A nanobody against a Dipteronia sinensis protein

The binder covers a patch of strand on the target, flanked by loops and helices, where nonpolar side chains lie among polar and positively charged ones. The target is an endonuclease/exonuclease/phosphatase domain-containing protein from Dipteronia sinensis. All structures and binding effects here are computed, not measured, and may be mistaken.

Target sequence: MLVMTWNVRGLGNREKRRLVRSLVSKYRPVVFFIQETKLSSTDNGVLRSLGGSLLSTRVWVDDVRSVGGLVTLWDEELFLAKAYISNQRCIILMGELLKFKKDVVFCNVYTANMESERQELWEFLEISRNSFTMPWILGGDFNRVLDSSERKGGGGNVTSMKNFGSFISKMEVINIPLRGISFT

Starting nanobody: QVQLVESGGGLVQAGGSLRLSCAASGRTSSIRATGWFRQAPGKEREFVAAILLSDGYTYYADSVKGRFTISRDNAKNTVYLQMNSLKPEDTAVYYCAAANEELLSLRAEDYKYWGQGTQVTVSS

Predicted starting complex, target first:
Amino acid sequence: MLVMTWNVRGLGNREKRRLVRSLVSKYRPVVFFIQETKLSSTDNGVLRSLGGSLLSTRVWVDDVRSVGGLVTLWDEELFLAKAYISNQRCIILMGELLKFKKDVVFCNVYTANMESERQELWEFLEISRNSFTMPWILGGDFNRVLDSSERKGGGGNVTSMKNFGSFISKMEVINIPLRGISFT
Amino acid sequence: QVQLVESGGGLVQAGGSLRLSCAASGRTSSIRATGWFRQAPGKEREFVAAILLSDGYTYYADSVKGRFTISRDNAKNTVYLQMNSLKPEDTAVYYCAAANEELLSLRAEDYKYWGQGTQVTVSS
Repeated sequence: MLVMTWNVRGLGNREKRRLVRSLVSKYRPVVFFIQETKLSSTDNGVLRSLGGSLLSTRVWVDDVRSVGGLVTLWDEELFLAKAYISNQRCIILMGELLKFKKDVVFCNVYTANMESERQELWEFLEISRNSFTMPWILGGDFNRVLDSSERKGGGGNVTSMKNFGSFISKMEVINIPLRGISFT
Repeated sequence: QVQLVESGGGLVQAGGSLRLSCAASGRTSSIRATGWFRQAPGKEREFVAAILLSDGYTYYADSVKGRFTISRDNAKNTVYLQMNSLKPEDTAVYYCAAANEELLSLRAEDYKYWGQGTQVTVSS
């Protein structure tokens, strides 16, 4: 099972959108998480075209103030989407992996800069976990949490990693090493 | 254009039951999913239950699972919410909502058509 993730940093550029479609065609992922689209519902023609004929583009989160936007693409021949919930920082998509006849959640995450906003995101995901009790596969852009381990003054990084570790433990999420391609 | 009309709300004692109805009219063939949301005074509107009209797939909020049942009658273009074992915490205005997508959203923003709401009051 192949899951892809890419923080695209804007999809207003036609060539980047073409690259998204090219990657879909080349790798044919089950699910593709895209962050920082900088698109909204007024761009629905663009959003609908991202997966070409191979992946569905039926679930997105509008950009706010040109710093956000999320979309989750999936192959409807491999994954039967059933339900979803979202906010500005994540898309939670529940459905059935048809090959395995198993319900799973694909969760596309775009973490915030501020620790308080990250904590709000963890709490939202924890509460949403109560609504979707099947296994979860988390992906997306966690660079702001994980990258801080490489920065000076790792004290803030320790707090962030502790909060993230606590979230993962409470969620009882299966951390499956995914075969995937991450673009930044 | 789709119109949704809720009915069946009212006053009931704790432990009692009510059945809400959501009748759709207009271009009802475009509707793929119907959901119920509720809003208590001073609170945000919250998801209760939803149903896909094609195959009857249902999903429930944890707070109502096992007590509420959503169902459909496609011949009458009507969706029902049977509410059993009602609690004072269930007191709210209940809204019917419909969407064109074959996918249940728990987020109110994803529903295109809304009814007027019907009051449910559960006394202790």

Numbering runs sequentially along each chain rather than following an antibody scheme. The nanobody's CDR3 loop lies along the target strand around Tyr84, while CDR2 reaches target Lys82, Met94 and Phe132. Every substitution below is in the nanobody.

The first mutant changes arginine 107 to glutamate in CDR3. The predicted verdict is strongly destabilizing for binding. Arginine rests against target Ser86 and hydrogen-bonds to it, whereas the mutant cannot be placed reliably. Negative charge may be unwelcome here.

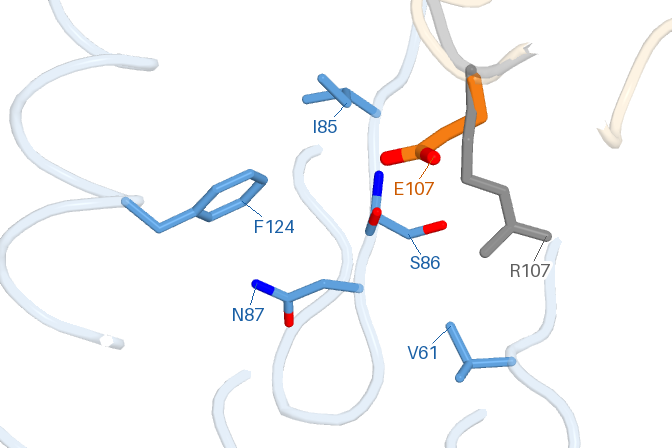
Arginine 107 to glutamate, overlaid on the earlier pose near target Ile85 and Ser86, with the old side chain gray, the new one orange and target residues blue. Dashes in these pictures mark polar contacts in a single prediction; the text counts only contacts that most of the models share.

With tyrosine 57 to arginine, in CDR2, predicted affinity falls sharply. The tyrosine lies against target Lys82, and no dependable binding arrangement emerges with arginine. An aromatic ring suits lysine's long hydrocarbon stem, while a second positive charge may repel its tip.

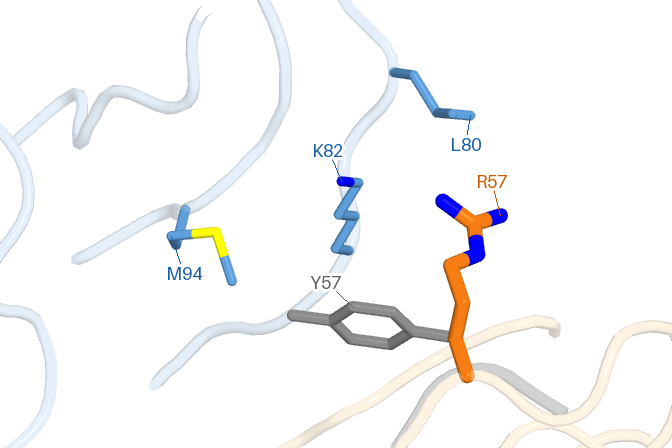
Tyrosine 57 to arginine, overlaid on the earlier pose near target Lys82 and Met94.

Tyrosine 57 to aspartate is a probable large impairment. Aspartate could in principle pair with target Lys82, yet the mutant's placement is again uncertain. Both charges fail, which suggests that the ring's broad surface is what counts.

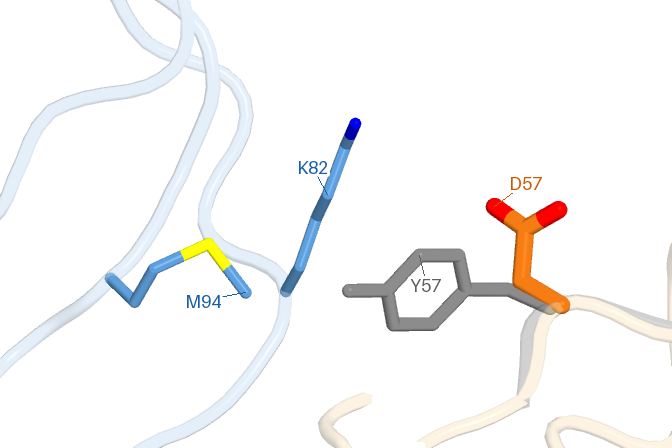
Tyrosine 57 to aspartate, overlaid on the earlier pose near target Lys82 and Met94.

With glutamate 102 to tryptophan, in CDR3, modelled binding is far weaker than in the best design so far, still the starting one. The glutamate hydrogen-bonds to target Arg58 through its backbone, and the mutant gives no trustworthy complex. Tryptophan could offer the same backbone, so its bulk or the lost charge may be responsible.

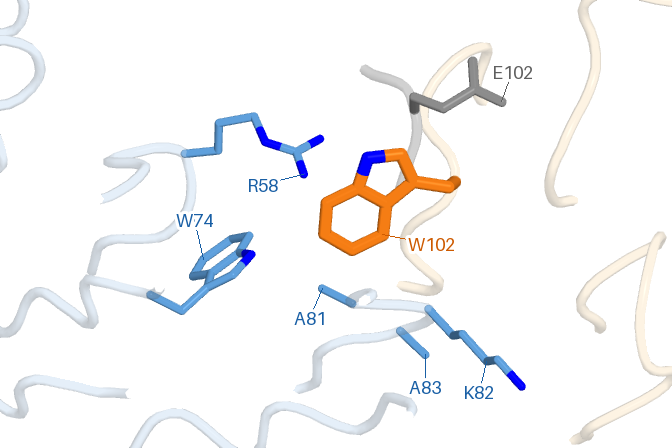
Glutamate 102 to tryptophan, near target Arg58, Trp74 and Ala81.

In silico, leucine 104 to isoleucine together with serine 105 to glycine should raise affinity. Isoleucine keeps leucine's backbone hydrogen bonds to target Lys82 and Tyr84 and its contact with Ala83. Glycine only grazes Tyr84, where serine sat against it, and nanobody Arg107 loses a hydrogen bond to target Ser86. These contacts do not explain the gain. Isoleucine's preference for strands or glycine's flexibility may help, but neither is tested alone. Both are carried forward.

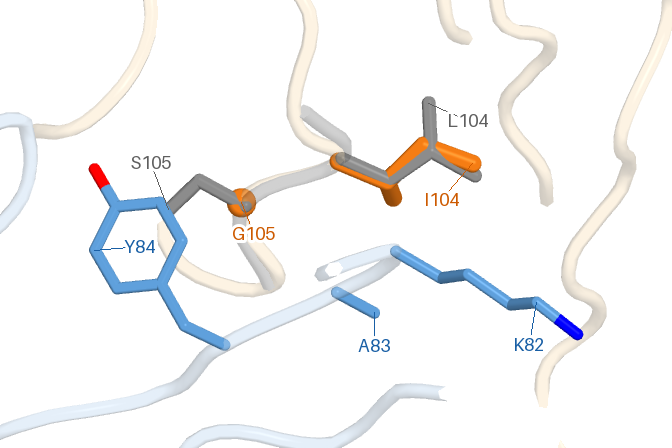
Leucine 104 to isoleucine and serine 105 to glycine, beside target Lys82, Ala83 and Tyr84.

The next mutant changes aspartate 110 to glutamate in CDR3, and is predicted to destabilize binding. Both side chains touch target Tyr84, but only aspartate hydrogen-bonds to it. Nanobody Tyr59 also loses contact with target Met94. The extra carbon probably carries the carboxylate out of position.

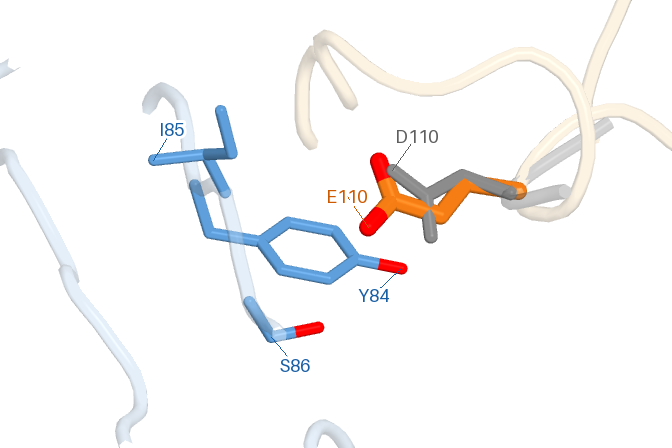
Aspartate 110 to glutamate, near target Tyr84 and Ser86.

With arginine 107 to asparagine, computed affinity increases. Asparagine keeps the hydrogen bond that arginine now makes to the backbone of target Ser86, but gives up contact with Ile85. Elsewhere, nanobody Tyr57 replaces Tyr59 against target Met94, framework Asp62 hydrogen-bonds to target Ser131, and nanobody Glu101 gains a salt bridge with target Arg58. A compact, neutral amide may let the whole interface settle better. This becomes the best design so far.

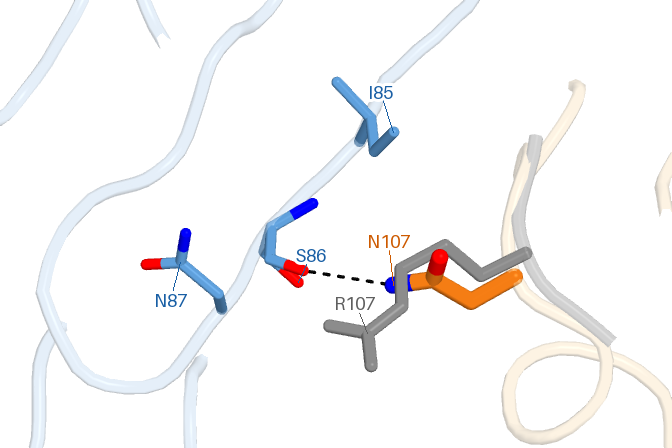
Arginine 107 to asparagine, near target Ile85, Ser86 and Asn87.

Leucine 52 to tryptophan, in CDR2, combined with asparagine 107 to aspartate is a probable severe impairment. Beforehand, the leucine only brushes target Lys82 and the asparagine bonds to the backbone of Ser86; afterwards, the binding position is unresolved. Aspartate lacks the amide's hydrogen-bond donor, and tryptophan may crowd the interface, so either could be at fault.

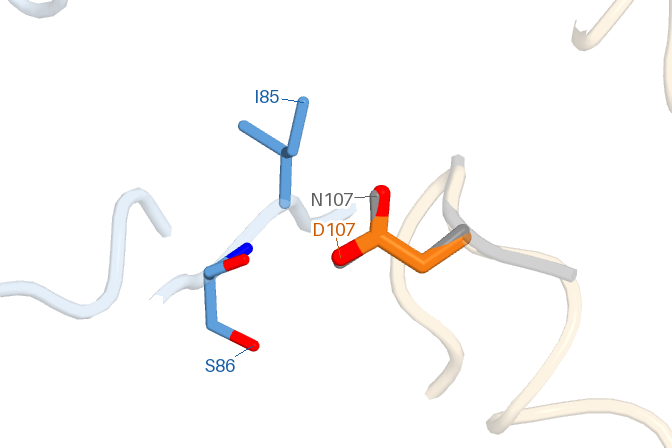
Asparagine 107 to aspartate, overlaid on the earlier pose near target Ile85 and Ser86.

With tyrosine 57 to leucine and isoleucine 104 back to leucine, predicted binding is much weaker than in the best design so far. Leu57 touches target Lys82 but misses Met94, which nanobody Tyr59 picks up. Position 104 keeps its contacts, while nanobody Asp62 loses its bond to target Ser131 and Glu101 fits less closely against target Arg58. Loss of the ring is a plausible cause, though the two substitutions cannot be separated.

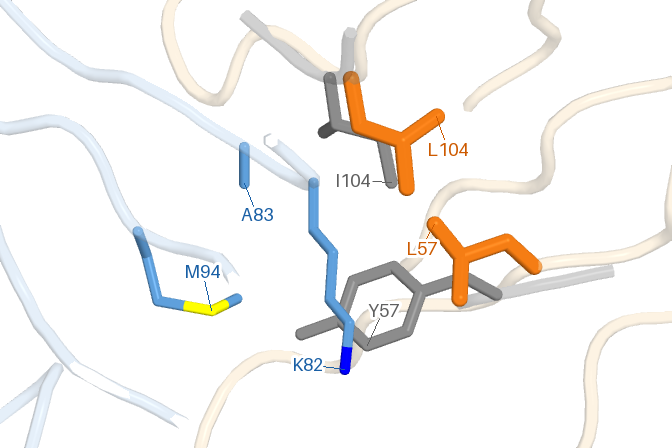
Tyrosine 57 to leucine and isoleucine 104 to leucine, near target Lys82, Ala83 and Met94.

Shortening glutamate 101 to aspartate, in CDR3, should lower affinity according to the calculation. Glutamate forms salt bridges with target Arg48 and Arg58 and lies along the latter. Aspartate retains only the bridge to Arg58, apparently lacking the reach to serve both.

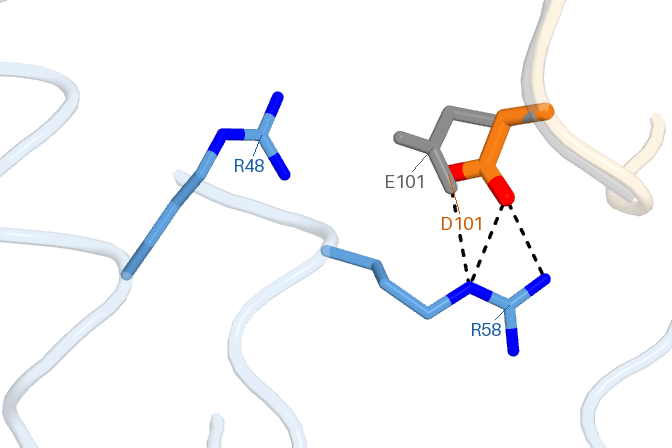
Glutamate 101 to aspartate, with target Arg48 and Arg58.

For glutamate 102 to alanine, the predicted verdict is destabilizing for binding. Either residue makes only glancing contact with target Arg58 and Ala81, although the mutant loses the bond from nanobody Asp62 to target Ser131. The local contacts explain little. Since tryptophan also fares badly here, negative charge near Arg58 may be useful.

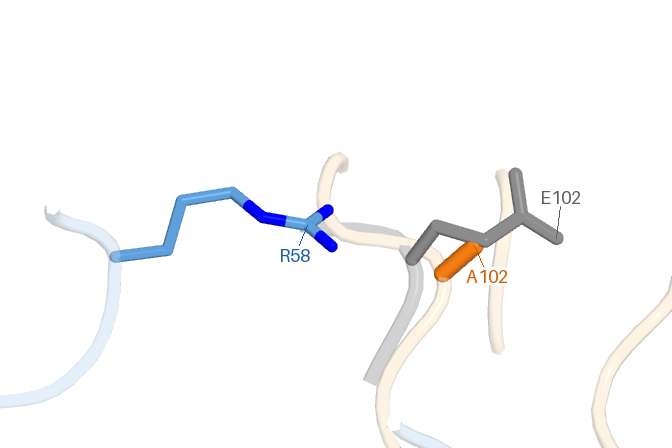
Glutamate 102 to alanine, beside target Arg58.

With tyrosine 59 to tryptophan, in CDR2, expected affinity rises. The tyrosine at this stage touches only target Phe132, whereas tryptophan spans Ala83, Met94 and Phe132. Its larger ring system probably buries more of this nonpolar patch. The substitution joins the best design so far.

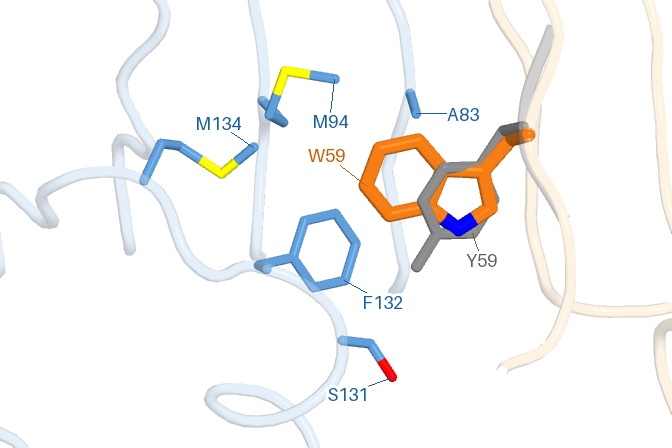
Tyrosine 59 to tryptophan, near target Ala83, Met94 and Phe132.

Tyrosine 57 to aspartate, tried on this new background, is a probable major impairment. Tyrosine covers target Lys82 and Met94, while aspartate scarcely reaches Lys82, and nanobody Glu101 loses its close fit against target Arg58. A short, charged side chain again seems a poor replacement for the ring.

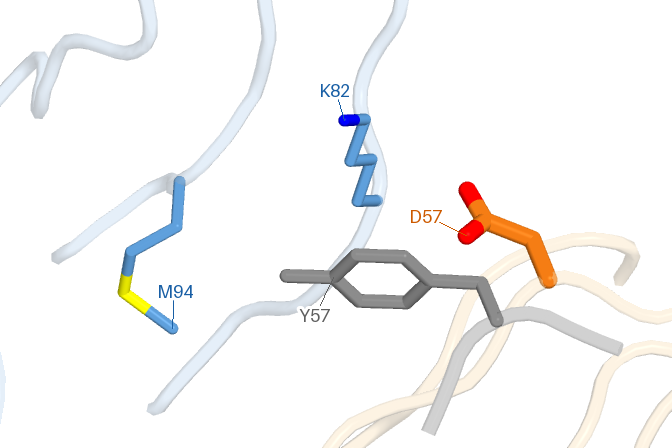
Tyrosine 57 to aspartate, near target Lys82 and Met94.

With tryptophan 59 to glutamine and, in CDR3, leucine 103 to phenylalanine, computed binding is weaker than in the best design so far. Glutamine keeps target Ala83 and Phe132 but loses Met94. Like leucine, phenylalanine touches target Ala81, Lys82 and Tyr84, but it trades Ala83 and Leu93 for the target's Thr57, Val59 and Trp74. Nanobody Glu101 loses both salt bridges. The bulkier residue may displace the loop, although glutamine's thinner coverage could also account for the decline.

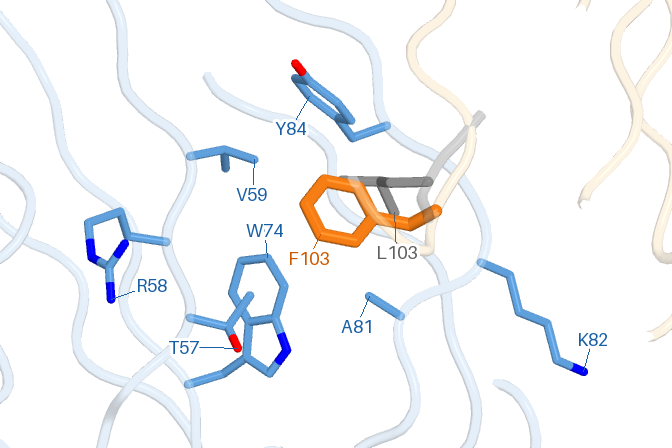
Leucine 103 to phenylalanine, among target Thr57, Val59, Trp74 and Tyr84.

In silico, isoleucine 104 to valine with asparagine 107 to aspartate should greatly lower affinity. The original pair bonds to the target backbone at Lys82, Tyr84 and Ser86, while the mutant finds no reliable position. Valine's contribution is unknown, but every mutant with an acid at 107 fares badly, which casts suspicion on aspartate.

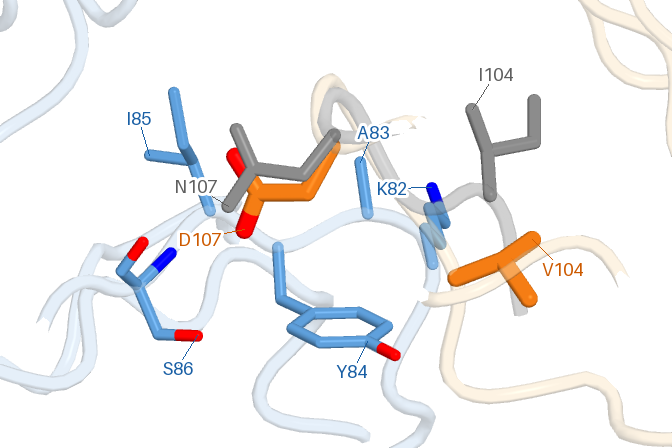
Isoleucine 104 to valine and asparagine 107 to aspartate, overlaid on the earlier pose along target Lys82 to Ser86.

The best design overall carries tyrosine 59 to tryptophan, leucine 104 to isoleucine, serine 105 to glycine and arginine 107 to asparagine. It is predicted to bind far better than the starting nanobody, and its interface is modelled with confidence.

Final nanobody: QVQLVESGGGLVQAGGSLRLSCAASGRTSSIRATGWFRQAPGKEREFVAAILLSDGYTWYADSVKGRFTISRDNAKNTVYLQMNSLKPEDTAVYYCAAANEELIGLNAEDYKYWGQGTQVTVSS

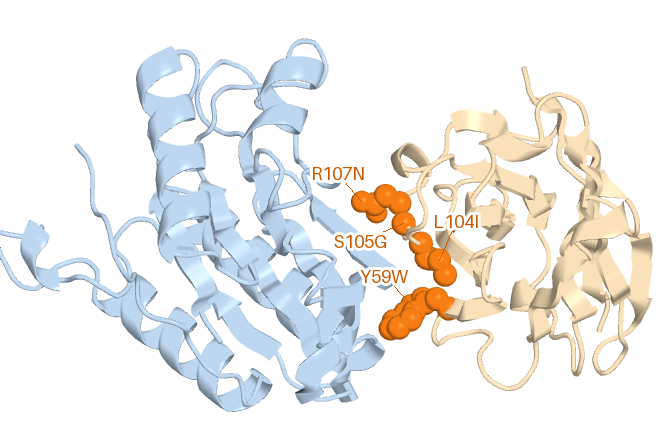
The whole final complex, with the target pale blue, the nanobody pale orange and side chains that differ from the start as orange spheres.

For this target, the predictions favor a CDR3 that pairs with the exposed strand through the backbones of Ile104 and Leu106, with Leu103 providing nonpolar contact and Gly105 kept alongside Ile104. In CDR2 they favor aromatic rings: Tyr57 against target Lys82 and Met94, and Trp59 over target Ala83, Met94 and Phe132. Polar positions call for the right length and charge, with Glu101 reaching both target arginines, Glu102 retained, neutral Asn107 at target Ser86 and short Asp110 at target Tyr84. They argue against an acid at 107, losing the ring at 57, replacing the glutamate at 102, and changing the length of the acids at 101 and 110.